# Shaping a minibinder against a DsrE family protein

The target is a DsrE family protein from Undibacterium, possibly a single domain of the full protein. Its binding site combines helices, loops and a little strand, with a hydrophobic patch bordered by polar and charged groups.

Target sequence: MTKSLLLAGSLLLSGIASADSYVEPKITHATYGDVNIVVPVTSGDSSVWQLKLANIQNAMNAAQQFGGHLSVKVVNYGPGLELLAQKNNGIAKAVNDLRARGVQFLVCDQTLKRMNLDFHTLNGVSDTDVVPAGFLEVGWLQTQQYKVDPMN

The binder is a helical miniprotein of 73 residues, starting from: SEEEKIKFMEEEFKDIYKAVLENEELRKFFIKNYETFMYNLQSEVESFGLEEYADYLKDRFYKMIEEIKEKYQ

Here is the predicted structure of the unmutated complex.
């Protein structure tokens, strides 16, 4: 009178456990110290802007957390100048937040000329932020101890 | 599009040329640091997915450098 239930196998697909993939990071090298990064912005794609701005914020936080300081200069040229034309939106807020943390946003004079654009219309840009050519400024900063984020 | 990205990079070369045309110090800096700028160009090619055009774009960049050198012997 025993019911034998051969519910074999039913069974769950094993190994689908994603909830605990996060680990607390630790570093196995010296603390970060002072790190200088130049971030070229050449894309007009807002998803590229969001990624780069978020990555700067995350890197500055991580450097501070792990005994360092990240200094960042953002160089906007070509279609990337449009990042600084954003107003009253999430991009403009991210720019303002990063500028308040000491990030400088530089602009290419050749791009301004080609677009017939007054830099006074750009978010927080002053005359000391205008450089002769964005591509040249990126290379110059690399001679000044700045490492370069990918050109995009 | 690939055409738009290639056009952007060619305009970038023209921007460099215009910027160094009347500025001897900037011109000397650009020429002295040629390998840094070639590395950055390669990074841009890869970021745009333009690896198929890398030789063409590097050749155009090199030709711009040669033109600058010839003009300012």

All structures and effects on binding described here come from computational prediction, and none from experiment. Each step alters the incumbent, the best design so far, and changes always refer to binder residues.

## Around target R114 and the hydrophobic patch

Step 1 makes E11→D in helix 1, and the modelled interaction stays about the same. Both glutamate and the shorter aspartate only graze target R114, so there seems little to lose. The starting design remains the incumbent.

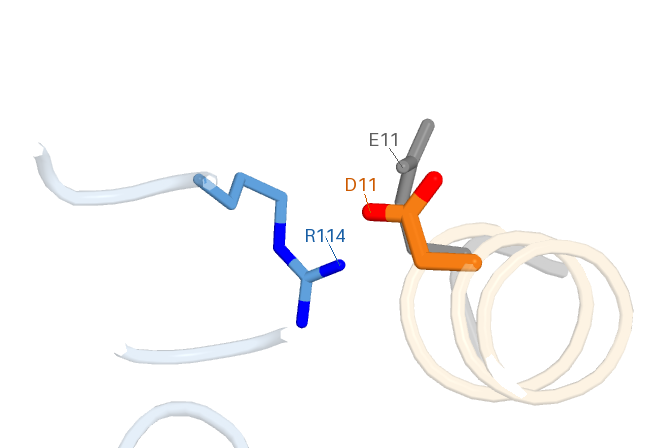
E11→D beside target R114, with the old side chain gray, the new one orange and target residues blue. Here and below, any dashes link polar atoms that lie close in one sampled model; the text follows the consensus of the predictions, so the two can differ.

Step 2 combines L26→Q in helix 2 with F61→K in helix 3, and is expected to reduce affinity greatly. Binder L26 rests against target P132 and L136, and binder F61 against target F135, whereas the variant cannot be placed reliably. Polar groups probably suit this greasy surface poorly, though neither change is tested alone.

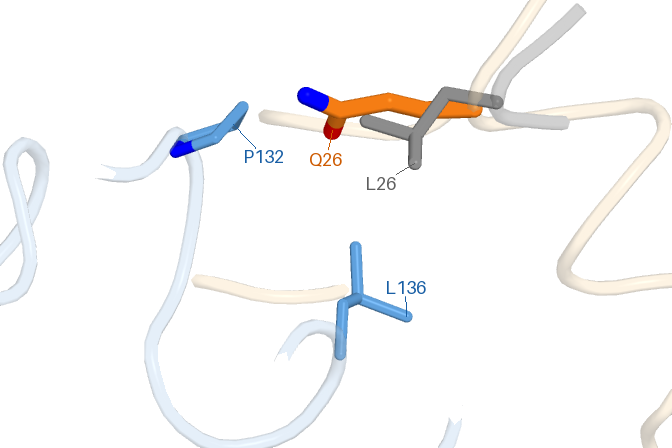
L26→Q, overlaid on the earlier pose, with target P132 and L136.

With F37→I in helix 2, step 3 makes the modelled interaction much weaker. The phenylalanine covers target F135, L136 and G139; with isoleucine, no dependable binding mode emerges. Hydrophobicity alone appears insufficient. A flat ring can lie over the space a glycine leaves, which a shorter, branched side chain may fail to fill.

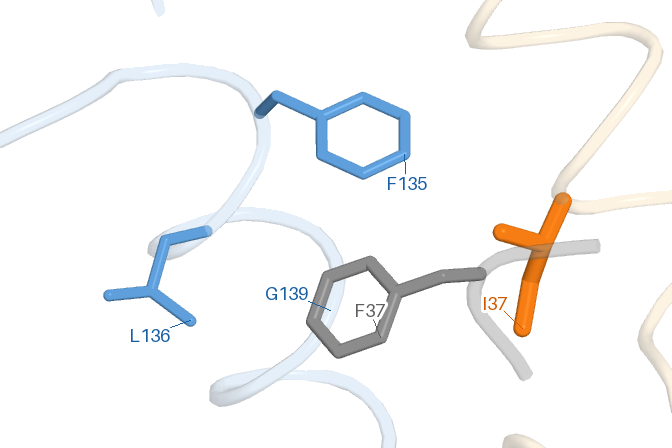
F37→I with target F135, L136 and G139.

## The target surface near M151 and Y77

Step 4, E44→A in helix 2, is predicted to reduce affinity sharply. The glutamate lies against target M151, and the alanine variant has no settled position. Even a charged side chain offers methylene groups for packing, and alanine is plausibly too short to supply that contact.

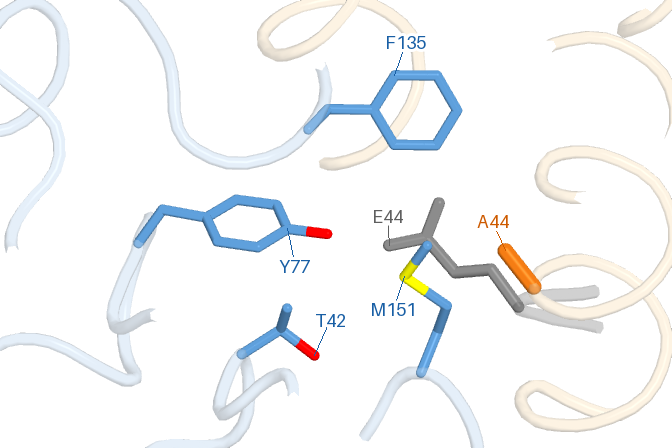
E44→A with target T42, Y77, F135 and M151.

Step 5 pairs F8→Y in helix 1 with F37→M, and the modelled interaction gets weaker. Binder F8 sits against target T42, Y77, G78 and P79, while binder F37 covers the hydrophobic patch. The variant's placement is uncertain, so the cost could come from the added hydroxyl, the lost ring or both.

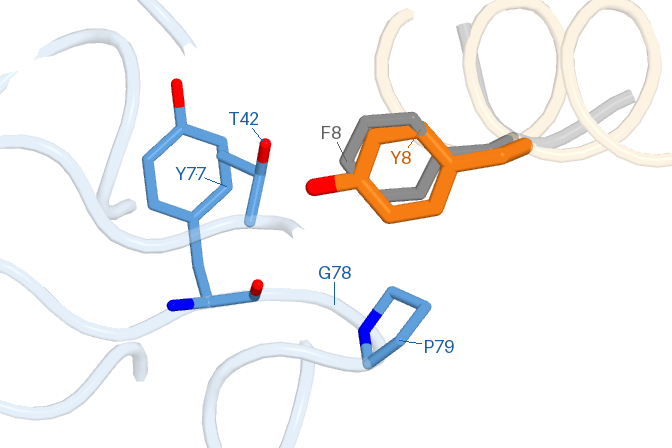
F8→Y, overlaid on the earlier pose, with target T42, Y77, G78 and P79.

## The patch and its polar borders

In step 6, D15→E in helix 1 leaves the modelled interaction far weaker. The aspartate touches target Q110 and forms a salt bridge with target R114, but the glutamate variant finds no convincing fit. Since the charge is unchanged, the likely issue is reach: an extra methylene can misplace a carboxylate.

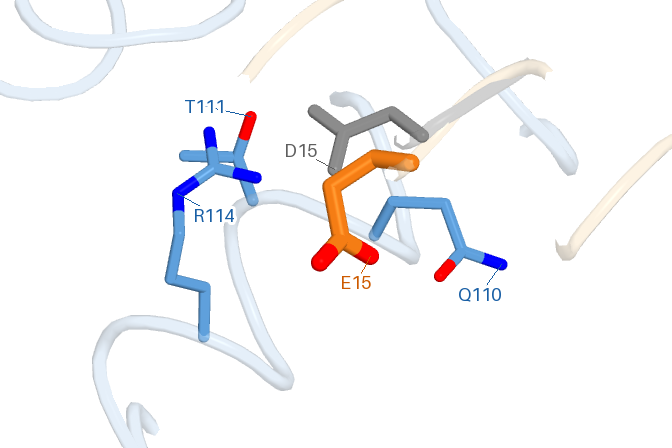
D15→E, overlaid on the earlier pose, with target Q110, T111 and R114.

Step 7 makes N40→D in helix 2, and a large reduction in affinity is expected. The asparagine leans on target F135 and hydrogen-bonds to target Q142; the variant's contacts cannot be read with confidence. Aspartate keeps the shape but loses the amide's donor, and its charge may be costly to bury beside a nonpolar ring.

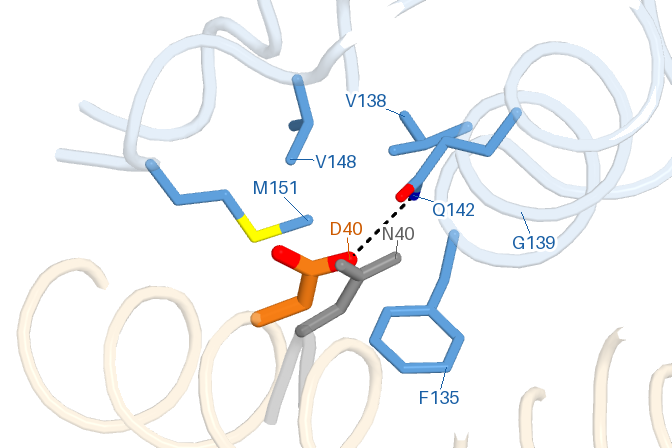
N40→D with target F135, Q142 and their neighbours.

F30→Y, in helix 2, is step 8, and the modelled interaction weakens greatly. Binder F30 contacts target L136, while the tyrosine variant yields no trustworthy complex. The hydroxyl may lack either room or a polar partner there.

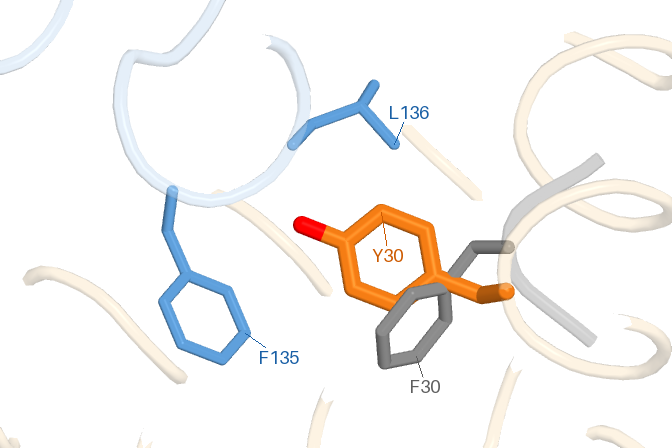
F30→Y with target F135 and L136.

## Helix 2 along target Q142 and M151

Step 9 combines T36→I and E44→H, both in helix 2, and the modelled interaction gets stronger. Isoleucine keeps the threonine's contact with target Q142 and also reaches target G139. Histidine preserves the packing on target M151, and now touches and hydrogen-bonds to target T42. Either change could account for the gain, and both pass into the new incumbent.

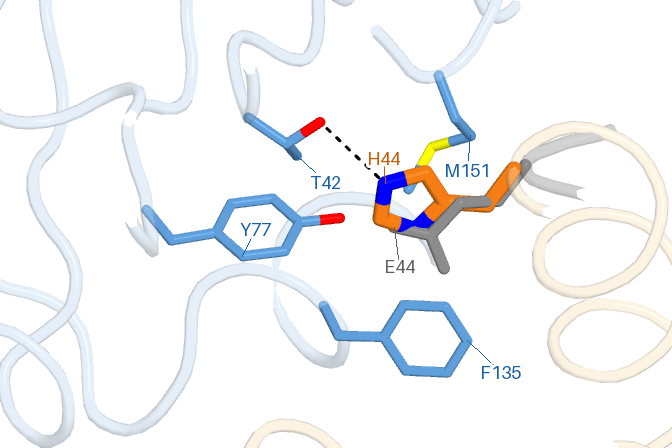
E44→H with target T42, Y77, F135 and M151.

Step 10, N40→L, is expected to reduce affinity substantially. Leucine retains contact with target F135 and reaches target V138 and V148, but gives up the hydrogen bond to target Q142. Binder H44 also loses its bond to target T42. Extra nonpolar contact apparently cannot repay these polar losses.

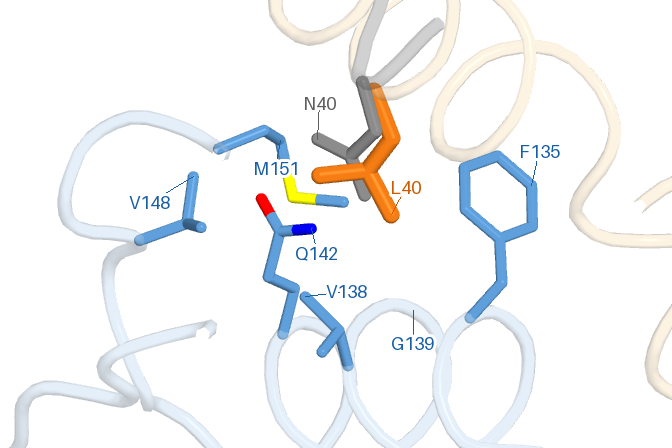
N40→L with target F135, V138, Q142 and V148.

After S43→T in helix 2, step 11 shows essentially unchanged predicted affinity. The serine touches target M151 and hydrogen-bonds to its backbone, whereas threonine only brushes it. That bond therefore seems dispensable, though the incumbent keeps serine.

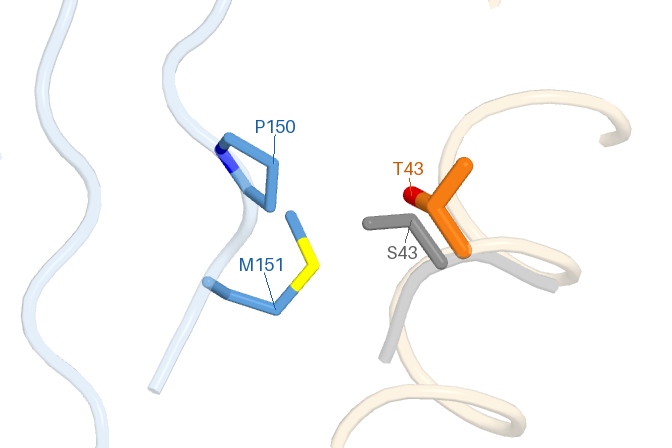
Binder S43→T with target P150 and M151.

## Helix 1 and the central patch

Step 12 introduces A19→V in helix 1, which is expected to enhance affinity. Alanine scarcely reaches target Q110, P132, A133 and L136; valine settles against Q110 and L136, probably filling spare room. Binder V20 also gains contact with target L136, and binder N40 with target M151. Meanwhile binder F8 loses its contact with target T42, and the hydrogen bonds from binder H44 and S47 drop out. Valine is carried forward.

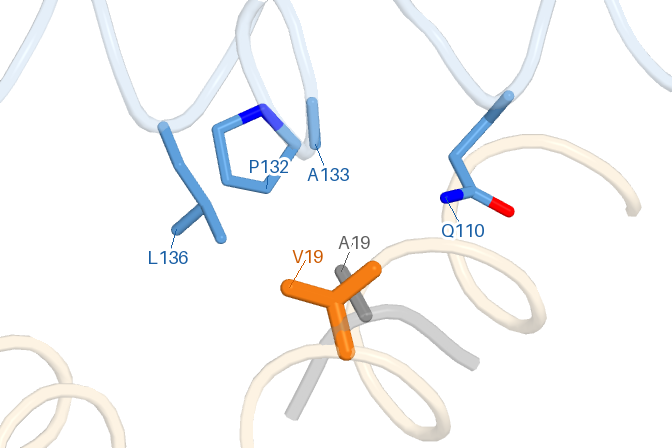
A19→V with target Q110, P132, A133 and L136.

In step 13, V20→F in helix 1 comes with N40→P, and the modelled interaction gets much weaker. Binder V20 contacts target L136, and binder N40 engages target F135, M151 and Q142; the variant has no reliable arrangement. Proline removes the amide and may distort helix 2, while phenylalanine may crowd the patch. Their effects cannot be separated.

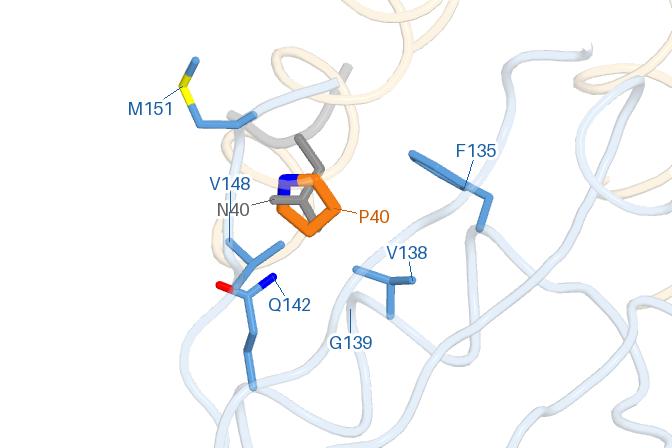
N40→P with target F135, Q142, M151 and their neighbours.

Step 14 tries V19→I, and the modelled interaction holds steady. Isoleucine keeps the contact with target Q110 and trades target L136 for P132, as other contacts shuffle. The added carbon seems to bring no net benefit, so valine stays.

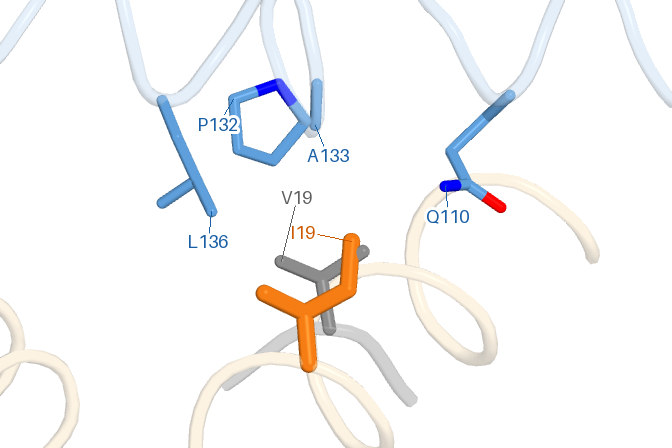
V19→I with target Q110, P132, A133 and L136.

## The rim at target T42, R114 and M151

With F8→Q, step 15 strengthens the modelled interaction. The incumbent's ring touches target G78 and P79. Glutamine keeps the P79 contact and hydrogen-bonds to the backbone of target T42, suggesting that this edge rewards a polar partner. Binder E12 regains its packing on target Y77, and binder H44 and S47 recover their bonds to target T42 and the M151 backbone, respectively. This variant becomes the incumbent.

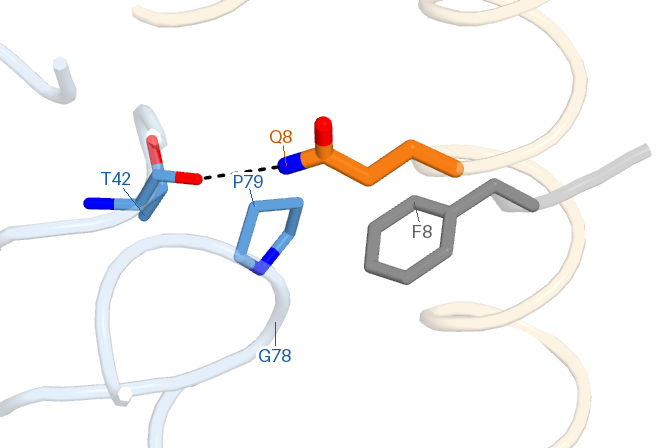
F8→Q with target T42, G78 and P79.

Step 16 joins E11→D with K63→S in helix 3, leaving expected affinity about level. By now binder E11 forms a salt bridge with target R114, which aspartate replaces with packing and a backbone hydrogen bond. Neither residue at binder position 63 holds a steady contact with the target. Neither change is kept.

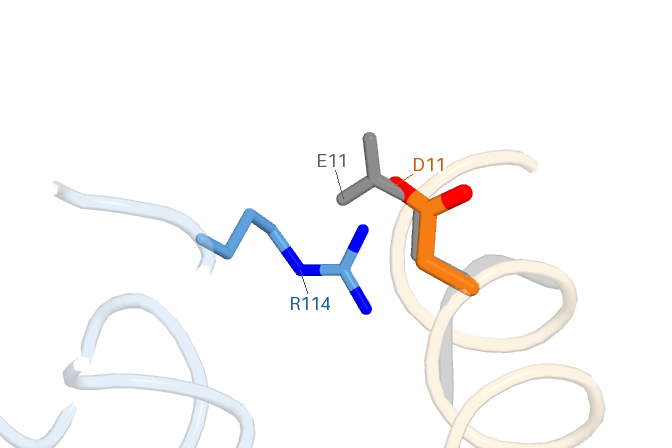
E11→D with target R114.

Step 17 repeats S43→T, again with no appreciable effect on the modelled interaction. Threonine loses the bond to the backbone of target M151, and binder H44 and S47 lose their hydrogen bonds too. New contacts may compensate: binder Q8 adds a bond to target T42, and binder F48 meets target N152. Serine remains.

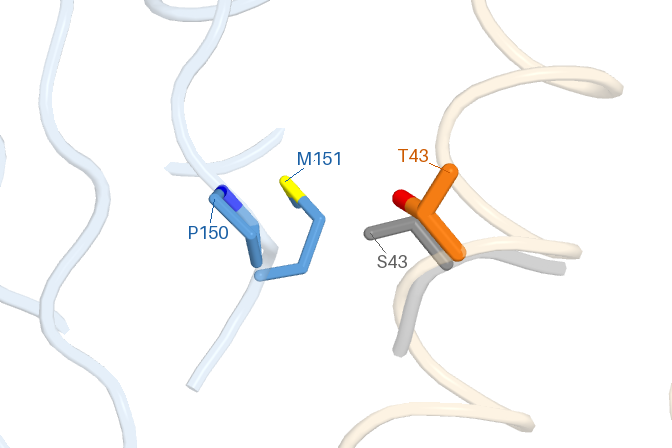
Binder S43→T beside target P150 and M151.

E11→R and D15→H together form step 18, which is predicted to reduce affinity greatly. Both salt bridges to target R114 disappear. Arginine makes no lasting contact, while histidine stays against target Q110 and bonds to the backbone of target P132. Binder Q8 also loses its hold on target T42 and P79. Removing the negative charge facing R114 is a plausible cause, though neither change is isolated.

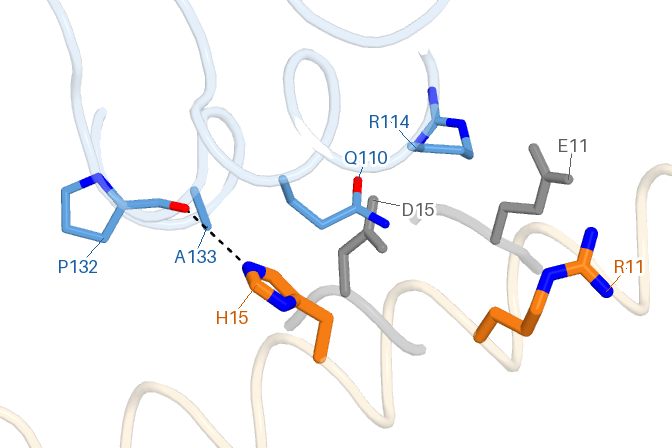
D15→H and E11→R with target Q110, R114, P132 and A133.

Step 19 returns to N40→L, and the modelled interaction gets weaker. Leucine again lies against target F135, V138 and V148, forfeiting the bond to target Q142 and the contact with target M151. Binder H44 again loses its bond to target T42. The repeat in a different background supports a specific role for asparagine, which is retained.

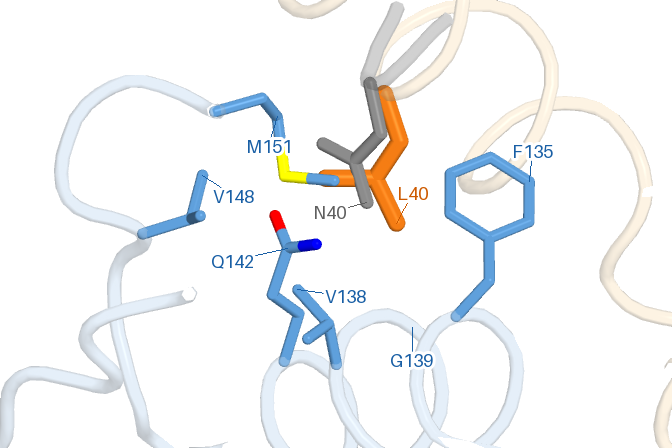
N40→L with target F135, V138, Q142, V148 and M151.

## The whole interface

The best design is the incumbent from step 15, carrying F8→Q, A19→V, T36→I and E44→H. Its interface is predicted with confidence, and its modelled interaction is much stronger than the starting design's.

Final sequence: SEEEKIKQMEEEFKDIYKVVLENEELRKFFIKNYEIFMYNLQSHVESFGLEEYADYLKDRFYKMIEEIKEKYQ

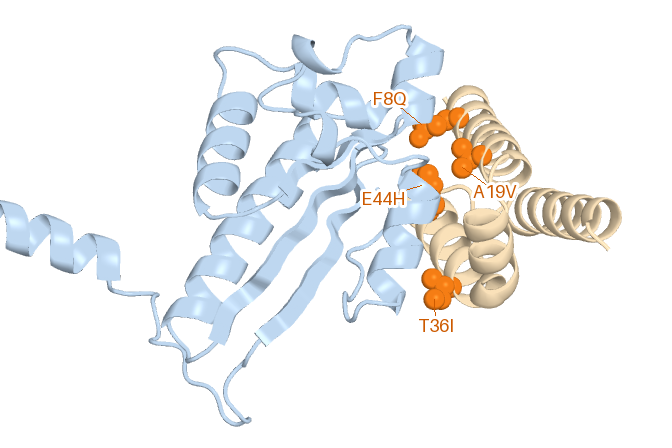
The final complex, with the target pale blue, the binder pale orange and side chains that differ from the start as orange spheres.

The predictions favor a hydrophobic centre over target P132, F135, L136 and G139, supplied by binder I16, L26, F30, F37 and F61, with binder F29 beside target W140 and T143. The clearest preferences here are for phenylalanine at binder positions 30 and 37, and for valine or isoleucine over alanine at 19.

Around that centre, they favor well-placed polar side chains on the binder: a short acid at 15 for target R114, asparagine at 40 for target Q142, and glutamine at 8 for the backbone of target T42. Position 44 appears to need enough length to reach target M151, and histidine there is favored together with isoleucine at 36. Binder positions 11 and 43 tolerate conservative changes.

The predictions argue against adding polar groups to the hydrophobic centre, replacing the ring at 37 or the amide at 40, lengthening the acid at 15, and stripping away the negative charge that faces target R114.